Mutations at the Interface of a Minibinder and Deoxyguanosine Kinase

The target is deoxyguanosine kinase from Percomorphaceae, an enzyme that phosphorylates purine deoxynucleosides; the chain used here may be one domain of it.

Target sequence: MLYDKPSRWSYTFQSYASLSRLRAQLQGPSVKLQQAENPVQFYERSVYSDRYVFASNLFESGDLTDTEWSVYQDWHTWLLNHFEPDITLDGIIYLRAPPQRCMQRLMHRGRDEERGIPLEYLEQLHFKHEAWLYHKNLRLDFDYLSELPVLVLDVAEDFKNDKIKQAAIIEKVQEFLTLL

Starting minibinder, 93 residues: MMTPAEIMVAILKLLAKAIAKVKDTKLRKIAIDLNISPLGSDELAEVIEEEEEDDDDDGFEFGGFVFPPGDSSVSFTFSYDDGIITLYFDSSQ

Computed backbone of the complex, before any changes:
Amino acid sequence: MLYDKPSRWSYTFQSYASLSRLRAQLQGPSVKLQQAENPVQFYERSVYSDRYVFASNLFESGDLTDTEWSVYQDWHTWLLNHFEPDITLDGIIYLRAPPQRCMQRLMHRGRDEERGIPLEYLEQLHFKHEAWLYHKNLRLDFDYLSELPVLVLDVAEDFKNDKIKQAAIIEKVQEFLTLL
Amino acid sequence: MMTPAEIMVAILKLLAKAIAKVKDTKLRKIAIDLNISPLGSDELAEVIEEEEEDDDDDGFEFGGFVFPPGDSSVSFTFSYDDGIITLYFDSSQ
């Protein structure tokens, strides 16, 4: 995370994080997954959220210079287009919750390195997710991504013991999978 | 109050149940996006340990989730490696 970092290191850590995620995704499916019935591979976030949520927010907050942001976008676009067949997503599931709820959940089980996170940061990330995945009014440099199916799941309320909510989620996921 | 890790585990269980009822051999790659990362190793380990204590011998495999069978006697395996969560049908009975 970039919580203690001055803007000096933001480009380096953001670029390394994006590269590390790409390397992991390029490893391909395991033999066990290749032999599976109903195979699905989930990613915790994506190389696209690295750019359109996190790197974009670093730029707008002044933690990336104009040059750093331009360079990041240039290599990100080129590199992902080069590997497109290996990393193409079939869909995105957006777990949607208000920033205040995210803060409550963070503070409830927060790590020491996350203690200083302001609500304004979570609001900024939420705004980026909303623009990209909910309102779909963000310009994307990957054509297929603009038409990619997105399933929005409302997780503002806890649902661990809510059988009605759980059944509704299952139904929405089944419908989503049919569209893929 | 659910933690981010508890949300992710609960979602993955619901995804497994939904996928078990959709017969399709095509590999699908789906990103799960959320504001707070659910998958710190310590938090995930705690959630998995809690689930194992409450559940039968159906089991979860840390580092690679083995989700218990659904109502149809079908088991799904979760594996986790470098932020990638793989869910697949285990045909062994």

The target's site is built around two neighboring strands, one running from N38 to E44 and the other from G91 to L95. Beside them lie a helix carrying I169, I170, V173, F176 and L177, the nearby F159, and a more polar region around C102, R105, R109 and L122. The binder sets its first strand, residues 28 to 33, between the two target strands, and backbone hydrogen bonds run to both. Its first helix covers F159 and the helix from Q166 to L177, and its fourth strand, from residue 83, lies near the target's N38 to E44 strand.

Every structure and every verdict on binding below comes from computer prediction; nothing has been tested at the bench. Each candidate is compared with the incumbent, the best design so far, which at the outset is the starting design.

The first candidate carries L14→I, in the binder's first helix. With L14→I, the overall complex is predicted to be just as tightly bound, and the incumbent stays. L14 lies against the target's F159, Q166, I169 and I170; I14 keeps only I169 and I170. Leucine and isoleucine are equally greasy and alike in size, which probably explains why the exchange costs so little here.

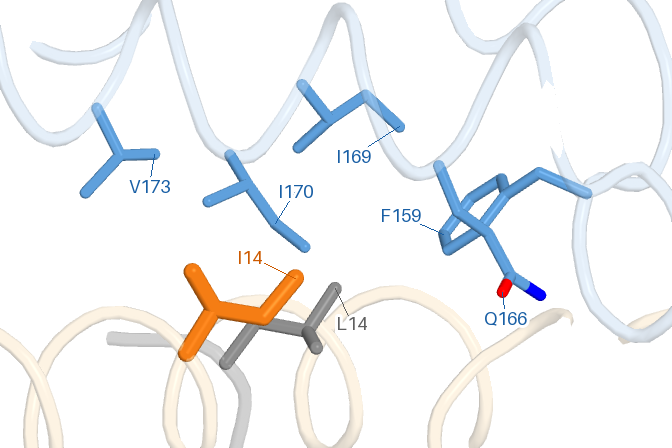
Close-up of L14→I, with the old side chain in gray, the new one in orange and the target's residues, among them F159, Q166, I169 and I170, in blue. These views use one predicted model apiece and draw its polar contacts as dashes; only those that persist from model to model count as bonds in the text.

The next candidate pairs A18→P, late in the first helix, with R28→Y, at the start of the first strand. For the A18→P, R28→Y variant, the modelled strength of binding persists, and neither mutation is kept. A18 touches the target's I170 and V173, while P18 touches V173 and Q174. R28 and Y28 both pair through their backbones with P39 and Q41 and both reach V40 and L180; Y28 adds D90. The strand pairing survives, which may be why little changes, though the pair cannot be split into separate effects.

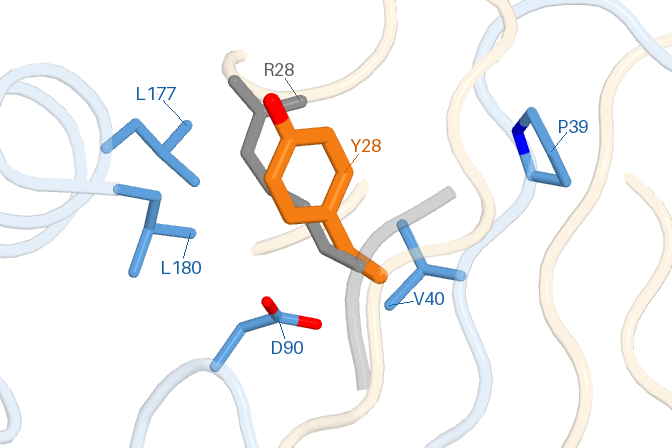
Close-up of R28→Y beside the target's P39, V40, D90, L177 and L180.

K29→Q changes the next residue along the first strand. Variant K29→Q, scored against the target: no change in predicted affinity, so K29 remains. The lysine lies against the target's Y43, and its side chain hydrogen-bonds to the backbone of D86. Q29 gives up the D86 bond and gains one to Y43, while the backbone pairing with D90 is unchanged. One polar contact seems to stand in for another, and the lysine's charge does not appear essential.

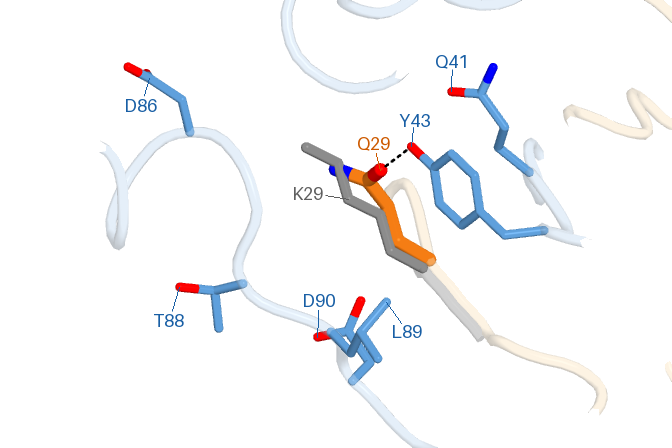
Close-up of K29→Q near the target's Y43, D86, T88, L89 and D90.

Another candidate joins S37→E, in the loop after the first strand, to I84→V, in the fourth strand. Predicted affinity for the S37→E, I84→V variant stays the same, and the incumbent is unchanged. S37 hydrogen-bonds to the target's E44; E37 instead lies against L106 and I117. I84 touches A24, Q25, Q41 and Y43, and the smaller V84 keeps A24 and Y43. Valine is still greasy, which may soften its loss of reach, but the two mutations are not separated.

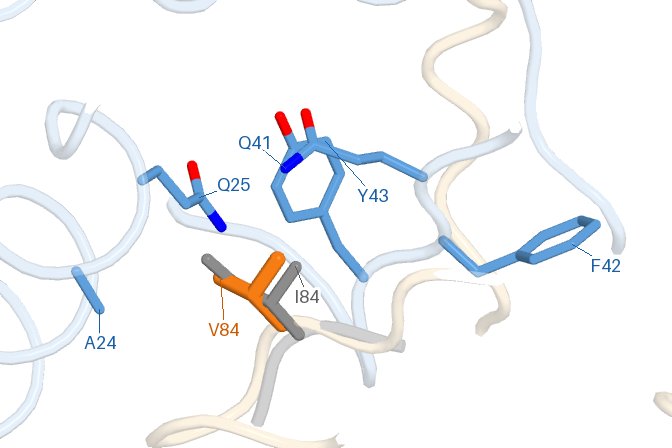
Close-up of I84→V near the target's A24, Q25, Q41, F42 and Y43.

L15→Y falls in the first helix, where the binder faces both the target's strands and its helix. With L15→Y, the binder is expected to hold the target more firmly, and this variant becomes the incumbent. L15 touches the target's F42, I93 and V173. Y15 keeps all three and adds V40, F176 and L177. The likely reason is size: a large aromatic ring can cover more of this greasy patch than leucine does. All later candidates start from Y15.

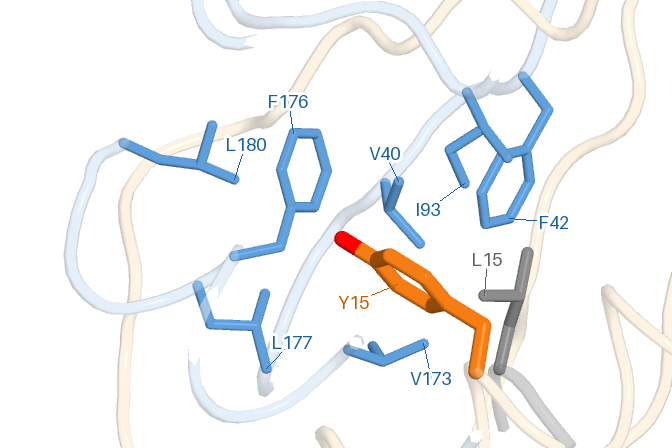
Close-up of L15→Y among the target's V40, F42, I93, V173, F176 and L177.

The same position is then tested with Y15→V, together with Y88→R in the fourth strand. With Y15→V and Y88→R, the overall complex is predicted to be more loosely bound, and the incumbent stands. V15 retains only F42 and V173 of the six target residues that Y15 touches. R88 still lies by K32, as Y88 does, but now sets like charges close together. Lost greasy contact and added repulsion could each contribute, and the pair does not say how much.

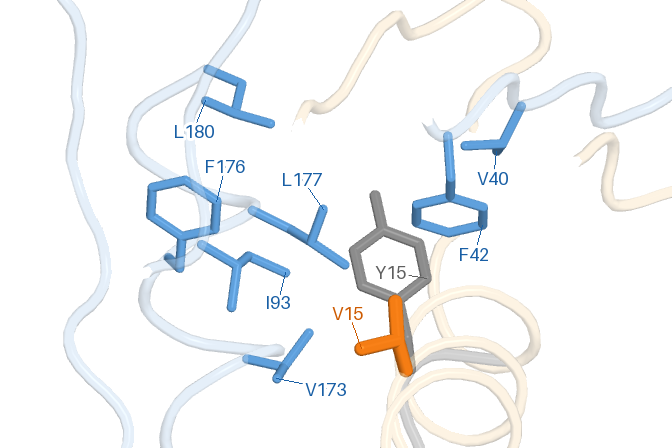
Close-up of Y15→V against the target's V40, F42, I93, V173, F176 and L177.

I30→E, in the middle of the first strand, comes with S41→Q, in the binder's second helix. For the I30→E, S41→Q variant, the predicted strength of binding shrinks sharply, and both mutations are dropped. I30 pairs with the backbones of the target's Q41 and Y43, and its side chain lies among F42, I93, F176 and L180. S41 has no steady contact with the target. The model cannot place this variant reliably, so there are no new contacts to read; a charged side chain in such a greasy setting is the probable difficulty.

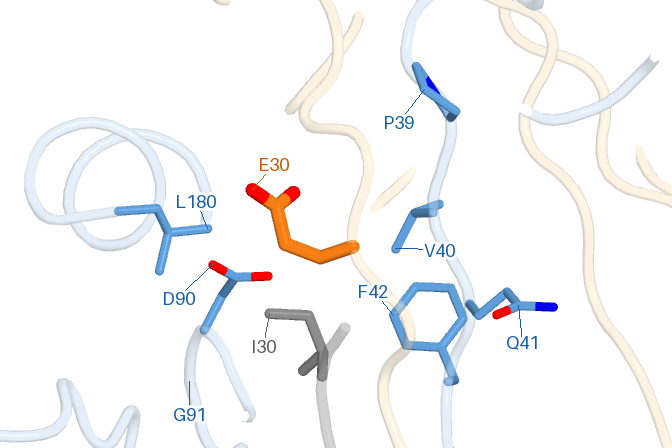
Close-up of I30→E, with the variant laid onto the earlier design's pose, near the target's V40, Q41, F42, D90, G91 and L180.

The next candidate combines Y15→K in the first helix with R28→K in the first strand. Variant Y15→K, R28→K, scored against the target: a large predicted loss in affinity, so Y15 and R28 are retained. K15 still touches the target's F42, I93 and V173, but not V40, F176 or L177. K28 keeps the backbone pairing with P39 and Q41 yet loses R28's contact with D90. A charged lysine suits the greasy patch around position 15 poorly, which may weigh most, although the two changes are not isolated.

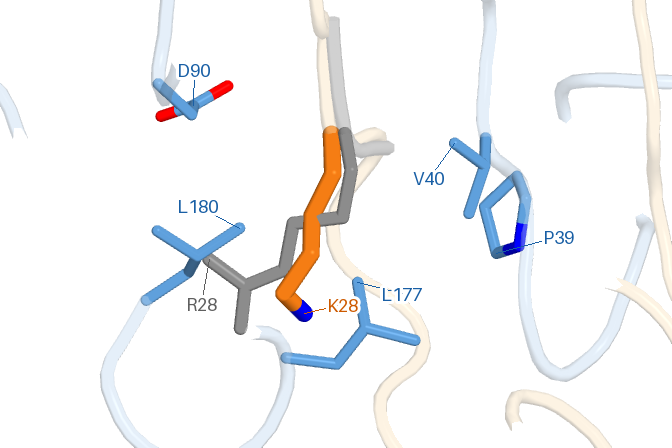
Close-up of R28→K near the target's P39, V40, D90, L177 and L180.

L34→D, in the loop leaving the first strand, is joined by E61→F, in the second strand. Predicted affinity for the L34→D, E61→F variant stays the same, and neither mutation is carried forward. L34 touches the target's L95. D34 does too, and its backbone gains a hydrogen bond to H129. E61 has only a glancing contact with K163, and F61 has no steady one. The added bond may offset the loss of a greasy side chain at position 34.

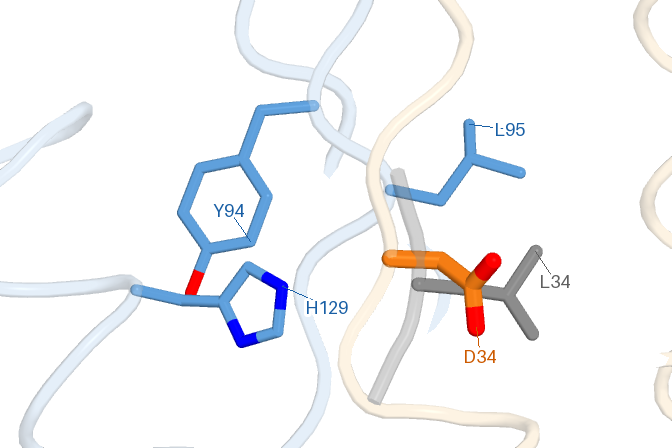
Close-up of L34→D near the target's Y94, L95 and H129.

L27→F sits in the loop just before the first strand. With L27→F, the binder is expected to hold the target less firmly, and L27 stays. Leucine lies against the target's P29, L33, P39 and V40; phenylalanine keeps all four and adds Q41. The contacts at this position therefore do not explain the loss. Elsewhere, Y15 no longer reaches I93, and I30 no longer reaches D90 or G91, so the bulkier ring may disturb its neighbors.

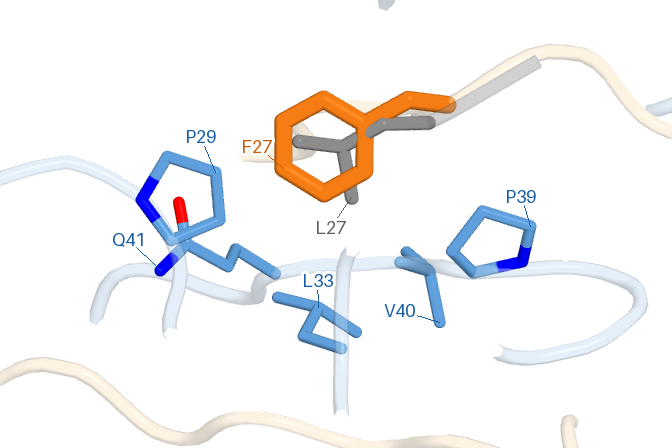
Close-up of L27→F against the target's P29, L33, P39, V40 and Q41.

I30→L returns to the middle of the first strand with a greasy replacement. With I30→L, the overall complex is predicted to be just as tightly bound, and the isoleucine is kept. L30 preserves the backbone pairing with the target's Q41 and Y43 and still touches F42, D90, G91, F176 and L180, trading I93 for V40. Leucine is as greasy as isoleucine and of similar size, a plausible reason for the even result.

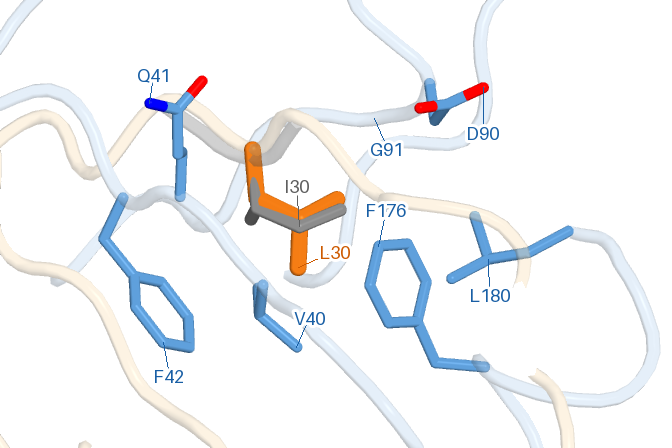
Close-up of I30→L among the target's V40, F42, D90, G91, F176 and L180.

N35→V replaces a polar residue in the loop after the first strand. For the N35→V variant, the predicted strength of binding shrinks greatly, and the incumbent is unchanged. N35 lies against the target's C102 and L125, and its side chain hydrogen-bonds to the backbone of L122. The variant has no dependable modelled pose, so its own contacts are unknown. Valine's side chain cannot form a hydrogen bond, however, and the loss of that link is a reasonable suspect.

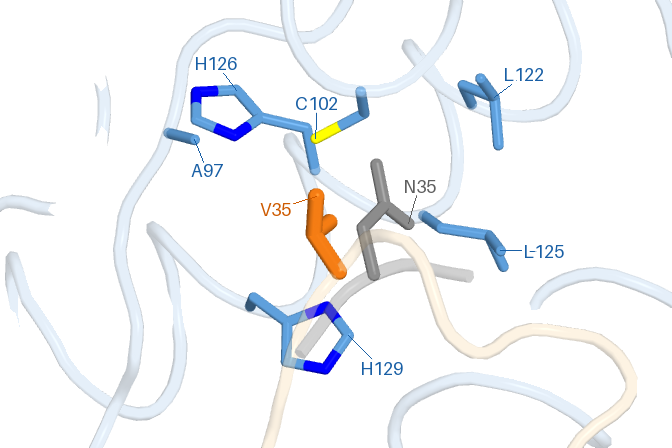
Close-up of N35→V near the target's C102, L122, L125, H126 and H129.

I36→Q, in the same loop, is paired with G83→T, at the start of the fourth strand. Variant I36→Q, G83→T, scored against the target: a predicted gain in affinity, and both mutations enter the incumbent. I36 touches the target's C102, L106 and L122; Q36 gives these up, while its backbone hydrogen-bonds to R45. G83 pairs through its backbone with E44, whereas T83 makes a side-chain hydrogen bond to N38. Elsewhere, the binder's E6 gains a salt bridge with K160. The new polar links may help, but the credit belongs to the pair.

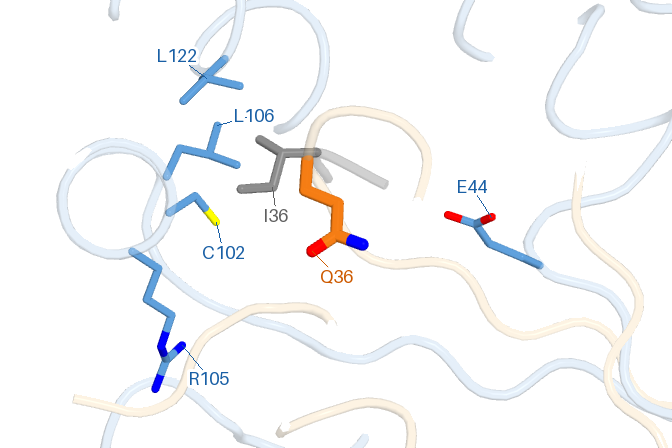
Close-up of I36→Q near the target's E44, C102, R105, L106 and L122.

Two first-helix mutations follow together, L12→Y and I19→N. Predicted affinity for the L12→Y, I19→N variant goes down, and the incumbent holds. Both L12 and Y12 touch the target's F42. I19 lies against N38 and L177, with a backbone hydrogen bond to N38; N19 keeps L177, and its side chain now bonds to the backbone of N38. Asparagine is a poorer match than isoleucine for greasy L177, a possible cause, though the effects of the two mutations remain entangled.

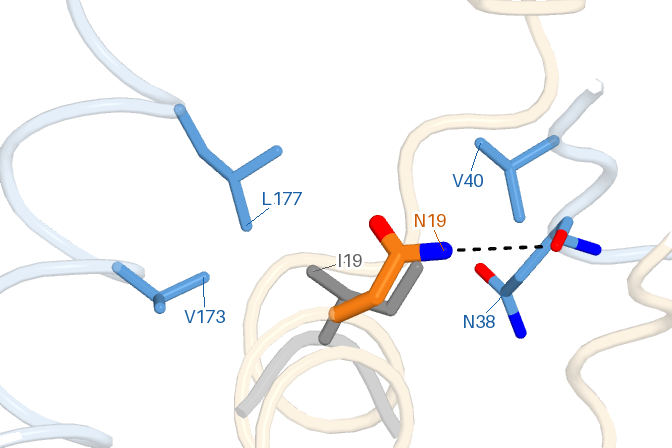
Close-up of I19→N near the target's N38, V40, V173 and L177.

I32→Y, in the first strand, comes with D90→L, in the fourth. With I32→Y and D90→L, the binder is expected to hold the target much less firmly, and both are rejected. I32 lies against the target's F42 and L95 and pairs through its backbone with Y43 and R45. D90 only grazes E44. No credible pose emerges for the variant, so its contacts cannot be compared. Tyrosine is much larger than isoleucine and may not fit between the two target strands.

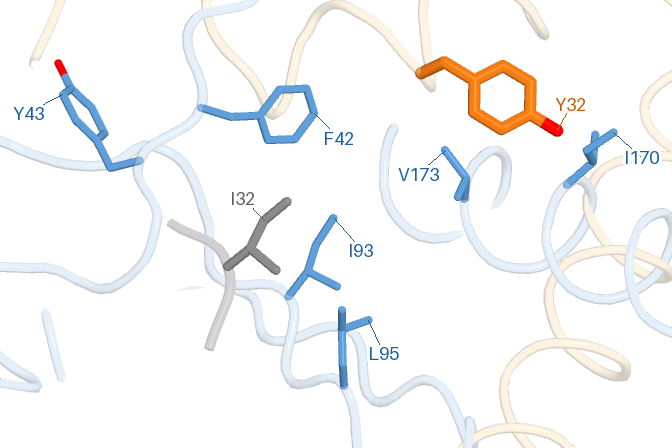
Close-up of I32→Y, with the variant laid onto the earlier design's pose, near the target's F42, Y43, I93, L95 and V173.

D82→L and T83→F alter neighbors where a loop enters the fourth strand. With D82→L and T83→F, the overall complex is predicted to be more loosely bound, and the incumbent remains. D82 sits close to the like-charged E37 of the target, yet its backbone pairs with N38. L82 leaves both and touches Y16 and A17. T83's hydrogen bond to N38 also disappears, and F83 makes only slight contact with R21 and E44. Removing the clash of charges evidently does not make up for the links lost around N38, if those are the cause.

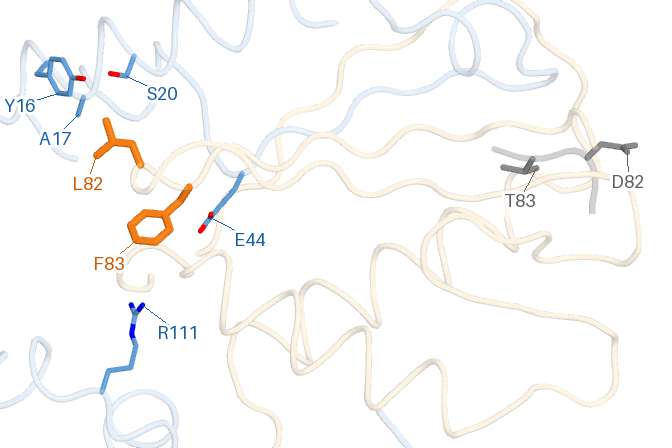
Close-up of D82→L and T83→F, with the old binder laid onto the new pose, near the target's Y16, A17, S20, E44 and R111.

L34→D appears again, this time alone and beside Q36 and T83. For the L34→D variant, the predicted strength of binding shrinks, and L34 is retained. As before, D34 touches the target's L95 and its backbone hydrogen-bonds to H129, so the contacts at this position do not explain the different verdict. Elsewhere, E6 loses its salt bridge with K160, and the backbones of A18 and I19 lose their bonds to Q174 and N38. The tolerance seen earlier, with E61→F present, does not carry over to this design.

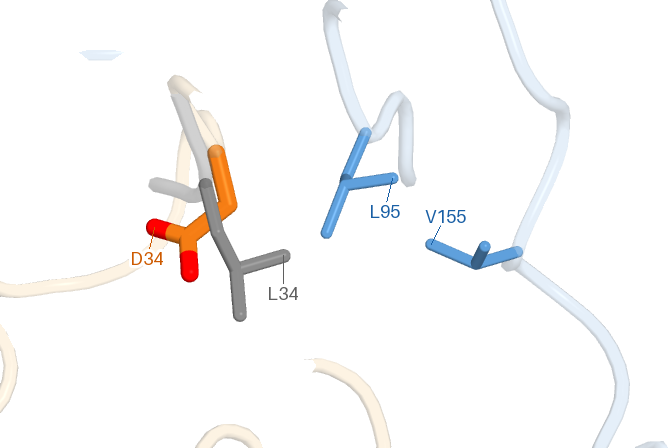
Close-up of L34→D near the target's L95 and V155.

The best design is therefore the starting binder with L15→Y, I36→Q and G83→T, and it is predicted to bind far better than the start.

Final minibinder: MMTPAEIMVAILKLYAKAIAKVKDTKLRKIAIDLNQSPLGSDELAEVIEEEEEDDDDDGFEFGGFVFPPGDSSVSFTFSYDDTIITLYFDSSQ

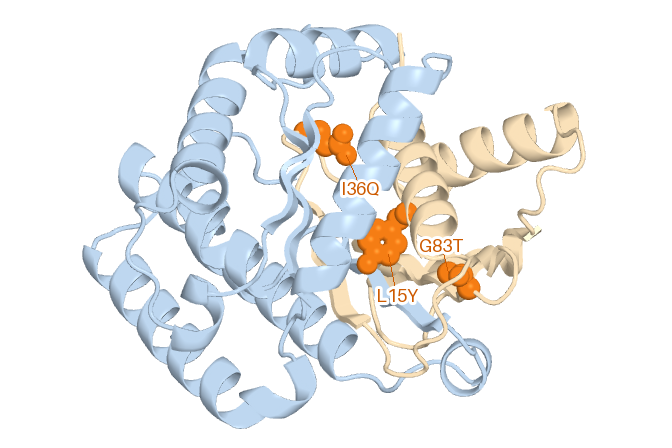
The whole final complex, with the target in pale blue, the binder in pale orange and the changed side chains at positions 15, 36 and 83 as orange spheres.

What this target wants from a binder, as far as the predictions go, is first a greasy center. They favor a large aromatic at position 15, against the target's V40, F42, I93, V173 and F176. Leucine there ranks lower, and valine and lysine fare worse still in paired tests. Position 30 favors a medium-sized greasy side chain: isoleucine and leucine rank alike, while the pair containing glutamate fails badly. Position 32 probably has similar needs, since the pair that brings in tyrosine also does badly. At position 14, isoleucine serves as well as leucine, but at position 27 leucine is favored over the bulkier phenylalanine.

Around this center, the predictions favor well-placed polar groups. N35 appears important, probably through its hydrogen bond to the backbone of the target's L122. Glutamine at 36 and threonine at 83 are favored as a pair, with links to R45 and N38, but their separate worth is unknown. Position 29 accepts lysine or glutamine. Aspartate at position 34 is a risk, because its effect depends on the rest of the design.

The predictions advise against placing charge in the greasy center, crowding the first strand and its entry with larger rings, or giving up the polar links near N38 and L122. They also warn that counting contacts is not enough: L27→F gains one at its own position and still ranks worse.